# Reading a helical interface, swap by swap

The target is an Hpt domain-containing protein from *Catenulispora*.

Target sequence: MAREEPSEIGDEPVSRAHLSRMRAEVGDATLHRYAQAYLDLLPERLDRIGRAISAADAAEAERVIVDLQVSSRMLGTRRLAAALTELESSVHAGLLPSTVQFARVRTEARLVAEVVREAMDDGPRSHGPGP

Starting binder sequence: MSVLERIDDVEERIREALKNGVSSEEYKRLSEELDKAREAYLNPEKYGVSPEERAELFAALKKVFDLFMELQEQYSRQGR

Predicted starting complex, target first:
Amino acid sequence: MAREEPSEIGDEPVSRAHLSRMRAEVGDATLHRYAQAYLDLLPERLDRIGRAISAADAAEAERVIVDLQVSSRMLGTRRLAAALTELESSVHAGLLPSTVQFARVRTEARLVAEVVREAMDDGPRSHGPGP
Amino acid sequence: MSVLERIDDVEERIREALKNGVSSEEYKRLSEELDKAREAYLNPEKYGVSPEERAELFAALKKVFDLFMELQEQYSRQGR
Repeated sequence: MAREEPSEIGDEPVSRAHLSRMRAEVGDATLHRYAQAYLDLLPERLDRIGRAISAADAAEAERVIVDLQVSSRMLGTRRLAAALTELESSVHAGLLPSTVQFARVRTEARLVAEVVREAMDDGPRSHGPGP
Repeated sequence: MSVLERIDDVEERIREALKNGVSSEEYKRLSEELDKAREAYLNPEKYGVSPEERAELFAALKKVFDLFMELQEQYSRQGR
């Protein structure tokens, strides 16, 4: 018997229930394409955020943070999205983001990448062919 | 405004954004509106969505999600 999720934001880096819902909404091929693009771009996005912060380029930092926030929300990566929201708030307020805040983002991104990669590998073989 | 009317509004705004570009603020707002529509589809009783409306909402969501993915690709490229 399936039960309701005990907590979406505190339990895991990626909501597997959310991924299942997304798969149902857009199909396996689209989910795979989206997830693969997300994984491929993740290191570059993190590097750009770090560089924009170091350069005090608030506009660039906000743009890339929002890019990653929106992409992460779509996959159900709420912990990473929350960490990015905290980082964005500091940047938007003209404050120096702490090394702890950005380290948190990098840690959550690493965990998200592991789970997304596993989710694409473990069940997808029974799904139809890609696009 | 009904859930279906709201998703139609979101579609129009995405199409305008694809044509004219989009600010970070509007991009976030569009993603939030899409989430609200998905929530209504997933919890129809909570949002007063009839089975007939739910079927229409499903079709509208698929279309809007595809358009939003195009917008995401465009938004990501602008920073490169």

Every structure and every binding outcome described here is computed by a model; none has been measured.

## Across helices 2 and 3: D35, Q72, K28, S31 and Y27

What happens if D35 on the binder's helix 2 becomes alanine while Q72 on helix 3 becomes leucine? With D35A/Q72L, the modelled interaction gets weaker, and the parent sequence stays as it is. D35 lies against the target's R73 and forms a salt bridge with it; A35 has no steady contact. Q72 rests on the target's Y34 and hydrogen-bonds to it, whereas L72 touches Y34 and S71 through packing alone. Losing polar partners probably costs something, but the pair can't say which swap matters more.

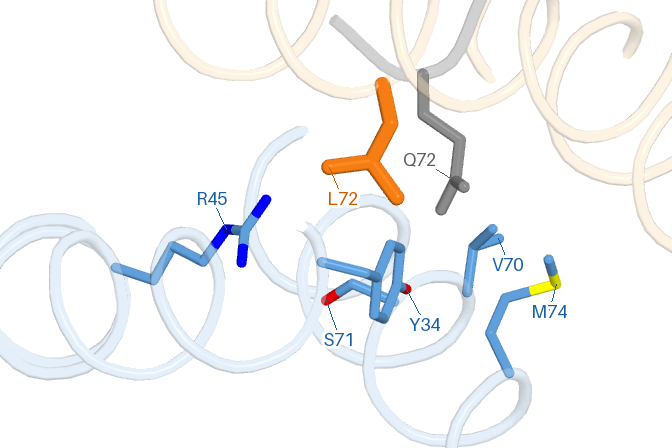
Q72L, with the old side chain in gray, the new one in orange and the target's residues, including Y34 and S71, in blue. Here and below, any dashes link polar atoms that lie close in one sampled model; the discussion ignores those that don't recur across predictions.

Next, two more helix 2 positions: how does the parent sequence respond to K28F/S31G? The modelled interaction gets much weaker, so neither swap is kept. K28 sits over the target's V66 and pairs with the negative charge of E88. F28 shifts to Q69 instead, and G31 loses the contact S31 had with V70. A likely factor is that phenylalanine has no charge to offer E88, though glycine's share is unknown.

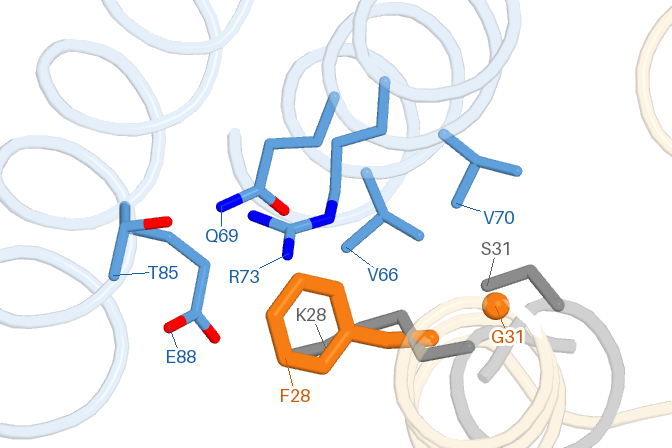
K28F and S31G near the target's V66, Q69, V70 and E88.

Would a different aromatic residue at 28, tried by itself, behave differently? K28W makes the modelled interaction weaker, and lysine remains. W28 reaches more residues than K28 did, lying against the target's Q69, V70 and R73, yet the contact with V66 and the salt bridge with E88 are gone. S24 and M69 each lose a contact as well. The extra surface apparently doesn't repay the missing charge pair.

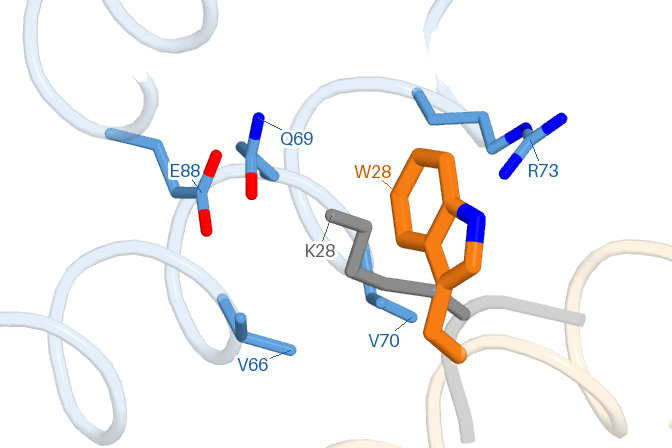
K28W near the target's V66, Q69, V70, R73 and E88.

One position back, Y27 nestles against the target's V66 and V70. What does a larger aromatic ring do there? Y27W leaves the modelled interaction much weaker, and the parent sequence keeps its tyrosine. W27 still meets V70 but no longer V66. Tryptophan's greater bulk may be a poor match for this spot.

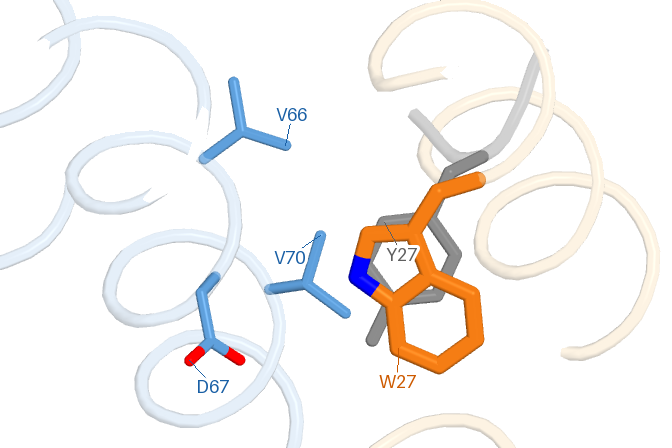
Y27W beside the target's V66, D67 and V70.

## The far end of helix 3 and the tail: Y75 and R80

Y75 sits near the end of helix 3, across from D35. What if the two change together, as D35W/Y75E? The modelled interaction becomes much weaker, and the round adds nothing to the parent sequence. W35 still lies against the target's R73 but can't form a salt bridge. Y75 had covered the target's R63 and D67, with its side chain hydrogen-bonded to R63's backbone; E75 only grazes R63. Glutamate lacks the aromatic ring that made that contact, a plausible reason for part of the loss, but the two swaps aren't separated.

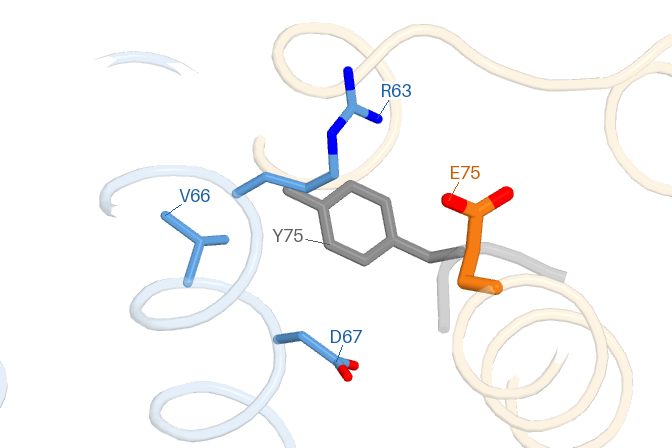
Y75E near the target's R63, V66 and D67.

At the very end of the chain, R80 forms a salt bridge with the target's E44 while sitting close to R48, which carries the same charge. Does it matter if this arginine becomes tyrosine? R80Y leaves the modelled interaction about where it was, and the swap isn't adopted. Y80 gives up E44 and settles against R48. One attraction and one repulsion disappear together, which may be why the change is neutral.

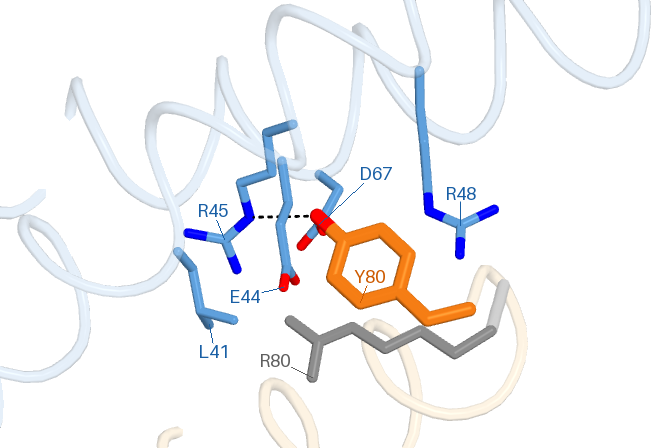
R80Y near the target's E44, R45 and R48.

Back at position 27, what would a small polar side chain do in tyrosine's place? With Y27N, the modelled interaction is much weaker, so Y27 stays. The model doesn't place N27 reliably, so its contacts can't be read. Asparagine has no aromatic ring to cover V66 and V70, and that is the likeliest problem.

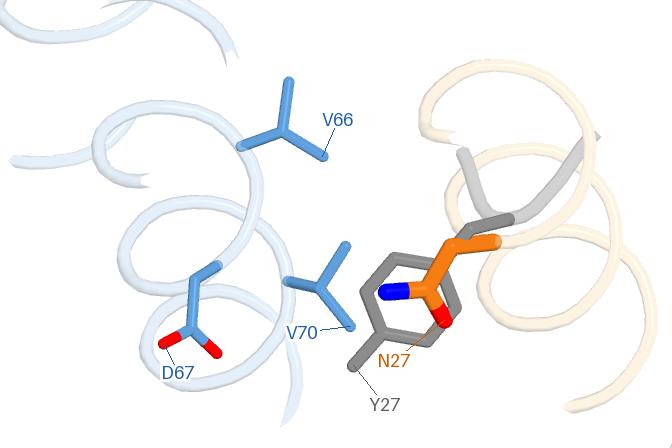
Y27N beside the target's V66, D67 and V70.

E32 on helix 2 pairs with the target's R73, the same arginine that D35 holds. What follows from E32L/R80N? Essentially no change in the modelled interaction, and the parent sequence carries on without either swap. L32 keeps touching R73 but without a salt bridge, N80 only brushes R48, and S24 loses V66. D35 still pairs with R73, which may cushion the loss of E32's charge.

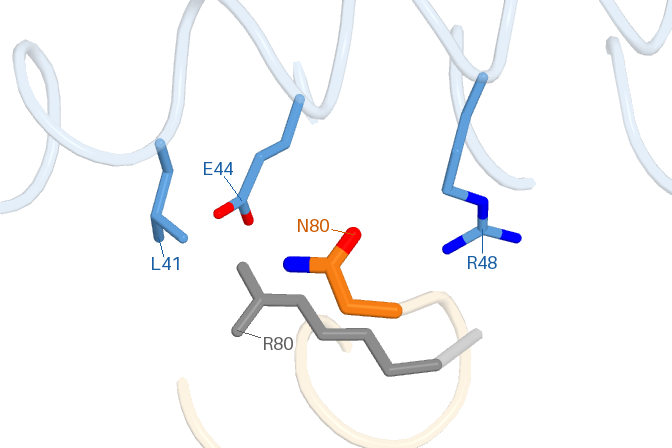
R80N near the target's L41, E44 and R48.

## The nonpolar and charged anchors: M69, D35, K28 and R38

M69, on helix 3, lies against the target's T30 and Y34. Can a charged side chain take its place? M69E makes the modelled interaction much weaker, and methionine is retained. The new side chain has no dependable modelled position. Putting a negative charge where a nonpolar side chain had been is the probable difficulty.

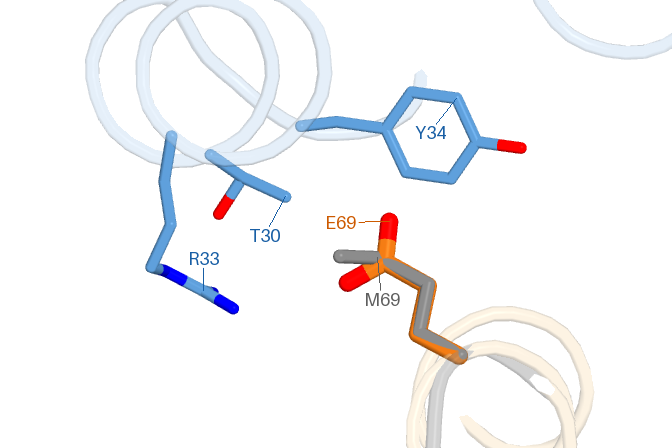
M69E, laid onto the earlier design's pose, near the target's T30, R33 and Y34.

What if D35 keeps its charge but gains length? For D35E, the modelled interaction holds steady, and aspartate stays in the parent sequence. E35 loses the close salt bridge with the target's R73 and now lightly touches both R73 and R78, while L34 loses its contact with M74. Keeping a negative charge near two arginines could explain why so little changes.

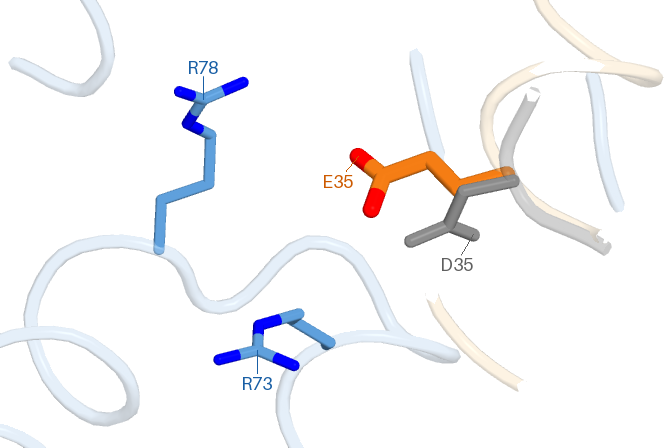
D35E near the target's R73 and R78.

S24 and K28 both rest on the target's V66. How does the design fare with S24E/K28Q? The modelled interaction gets much weaker, and both original residues remain. Neither new side chain is placed with confidence, so there are no new contacts to compare. Q28 is neutral and can't replace lysine's salt bridge with E88, a likely contribution, but the effect of S24E can't be separated from it.

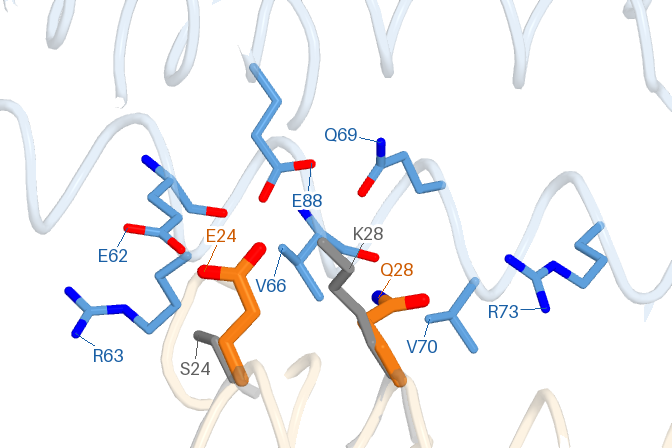
S24E and K28Q, laid onto the earlier design's pose, near the target's V66, Q69 and E88.

Now a pair that looks modest on paper: R38K, which keeps a positive charge, with Q72D, which shortens a side chain and makes it negative. What does R38K/Q72D do? It leaves the modelled interaction much weaker, and the parent sequence is unchanged. R38 had paired with the target's E25, and Q72 had hydrogen-bonded to Y34. Neither replacement has a trustworthy position, so the contacts don't explain the size of the drop or show which swap drives it.

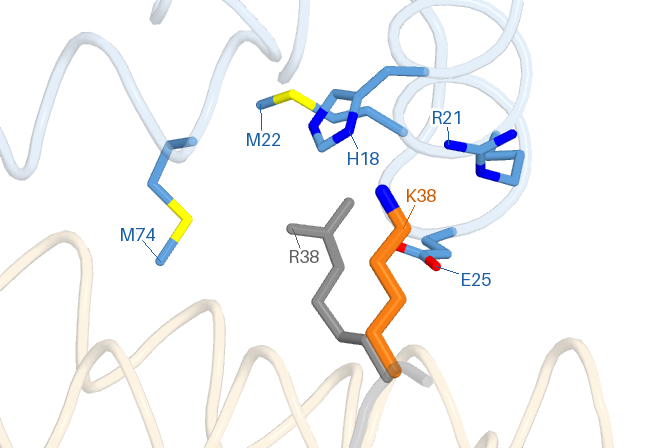
R38K, laid onto the earlier design's pose, near the target's H18, E25 and M74.

Histidine is smaller than tryptophan and more polar. Does it suit position 28? K28H gives a weaker modelled interaction, and lysine is kept once more. H28 still rests on the target's V66 and gains a hydrogen bond to R73, but the salt bridge with E88 is lost. Like the other replacements at 28, it fails to pair with that glutamate, the likeliest common cause.

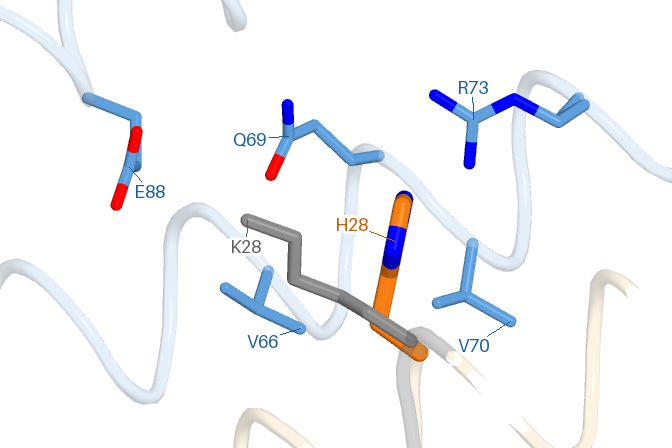
K28H near the target's V66, R73 and E88.

## Around the middle and edge: S31, Y41, F58 and M69

S31 touches the target's V70, while Y41, further along helix 2, has no steady contact with the target. What comes of S31A/Y41L? The modelled interaction gets stronger, and both swaps enter the parent sequence. A31 still lies against V70, and L41 just reaches E25. Elsewhere, Y75 loses its hydrogen bond to R63's backbone and R80 its salt bridge with E44. Nonpolar alanine may suit V70 better than serine, but the contacts don't account for the gain, and the credit can't be divided.

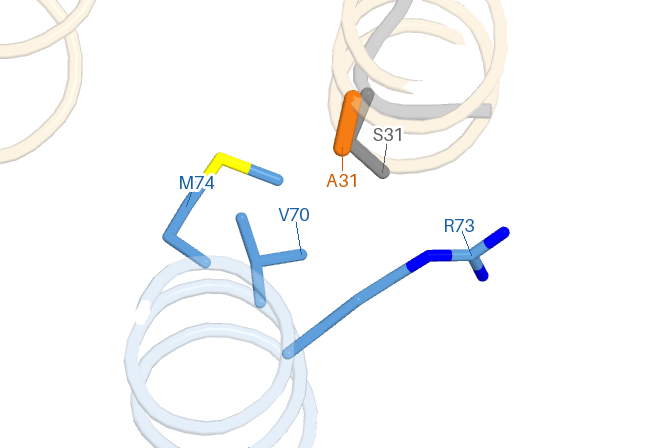
S31A near the target's V70, R73 and M74.

With A31 and L41 in place, consider F58 on helix 3, which rests on the target's E25. What does lysine do there? F58K barely moves the modelled interaction, and phenylalanine stays. K58 makes no steady contact, and R38 no longer lies against E25, though its salt bridge there remains. That surviving charge pair may be why the loss is tolerated.

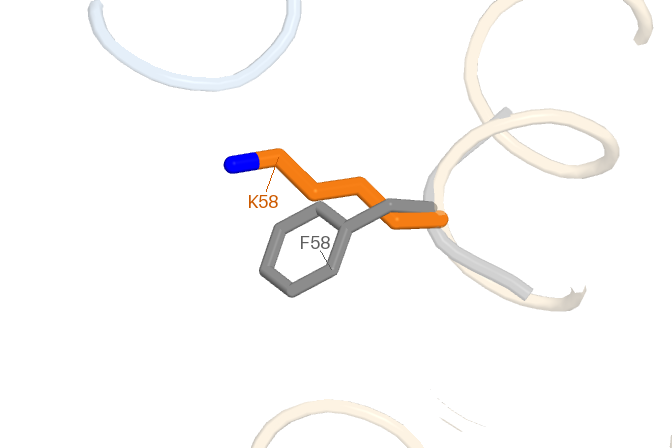
F58K, with the old binder laid onto the new pose; no target residue is close enough to be drawn.

Position 69 returns with a side chain that is nonpolar but short. Is that enough? M69A makes the modelled interaction weaker, so M69 stays. Methionine rests on the target's Y34, while A69 hardly meets it, and Y27 also loses V66. Alanine is probably too small to fill the space.

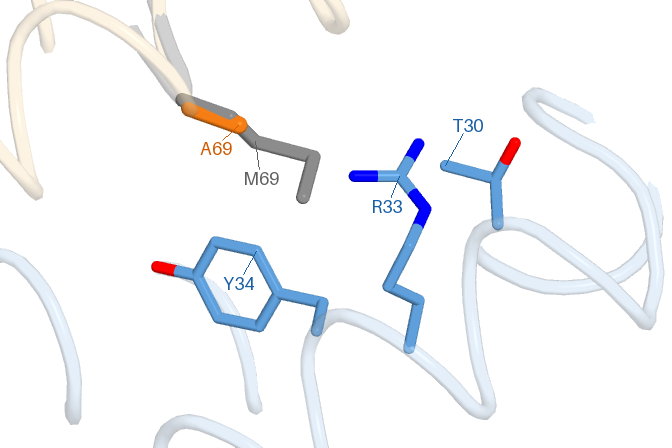
M69A near the target's T30, R33 and Y34.

## Toward the end of helix 2: R38 and L42

In the current parent sequence, R38 lies against the target's E25, forms a salt bridge with it and hydrogen-bonds to M74's backbone. What if it becomes phenylalanine while D35 becomes glutamate? D35E/R38F produces no real shift in the modelled interaction, and neither swap is carried forward. E35 keeps the salt bridge with R73 and adds M74. F38 gives up its polar bonds but covers E25 and V26, while L42 and F65 gain contacts too. New packing may offset the lost charge pair.

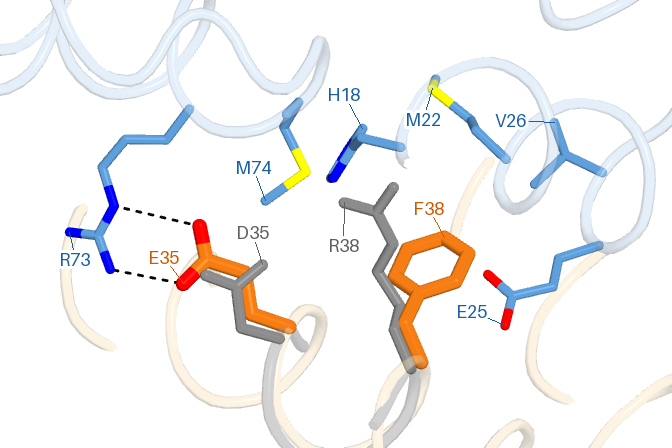
D35E and R38F near the target's E25, V26, R73 and M74.

L42, beyond R38 on helix 2, touches only the target's R21. What does a large aromatic residue do there? L42W makes the modelled interaction stronger, and it joins the parent sequence. W42 spans R21, A24 and E25 and hydrogen-bonds to E25. Nearby, F65 trades M22 for E25, M69 gains V26, and K62 loses V26. Tryptophan's larger surface, with a polar group as well, likely accounts for the gain.

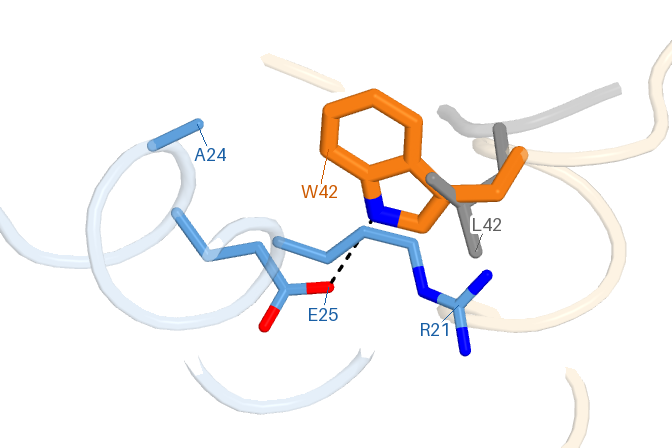
L42W near the target's R21, A24 and E25.

The best design overall is therefore the start plus S31A, Y41L and L42W, with a predicted interaction much stronger than the starting one.

Final binder sequence: MSVLERIDDVEERIREALKNGVSSEEYKRLAEELDKAREALWNPEKYGVSPEERAELFAALKKVFDLFMELQEQYSRQGR

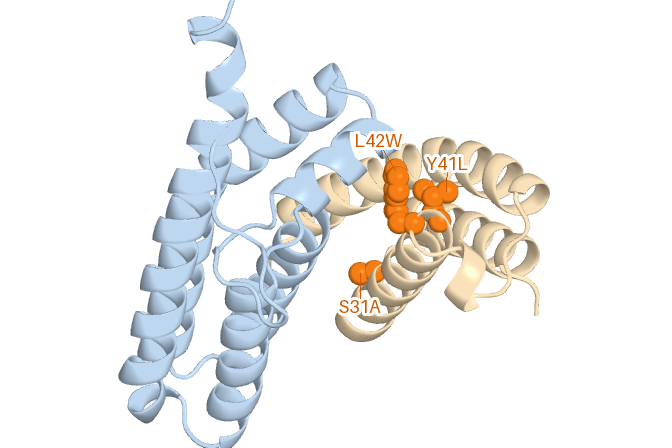
The whole final complex, with the target in pale blue, the binder in pale orange and the side chains that differ from the start as orange spheres.

## What this target wants from a binder

The predictions favor a helix 2 that combines nonpolar contact with well-placed charge. Position 27 wants tyrosine against V66 and V70; both a larger ring and a small polar side chain do much worse. Position 28 wants lysine, able to pair with E88, and no replacement tried there holds up. A small nonpolar residue at 31 looks suitable beside V70, though alanine was tested only alongside Y41L. At 42, a broad aromatic side chain over R21, A24 and E25 is the clearest single gain.

Near R73, a negative charge at 35 is a sensible choice: glutamate is tolerated in place of aspartate, while the alanine and tryptophan versions fare worse in pairs that leave the blame shared. Position 38 is less settled, since phenylalanine is tolerated in one pair and lysine appears in a much weaker one.

On helix 3, position 69 wants a long nonpolar side chain against Y34, neither shortened nor charged. Keeping Q72 and Y75 is prudent, because every pair that changes either one is weaker, though neither was tested alone. Positions 58 and 80 look more forgiving.

What to avoid, then, is giving up the charge pair with E88, putting a charge in place of M69, or assuming that more contacts mean a better design: W28 touches more residues than lysine and is still predicted to bind less well.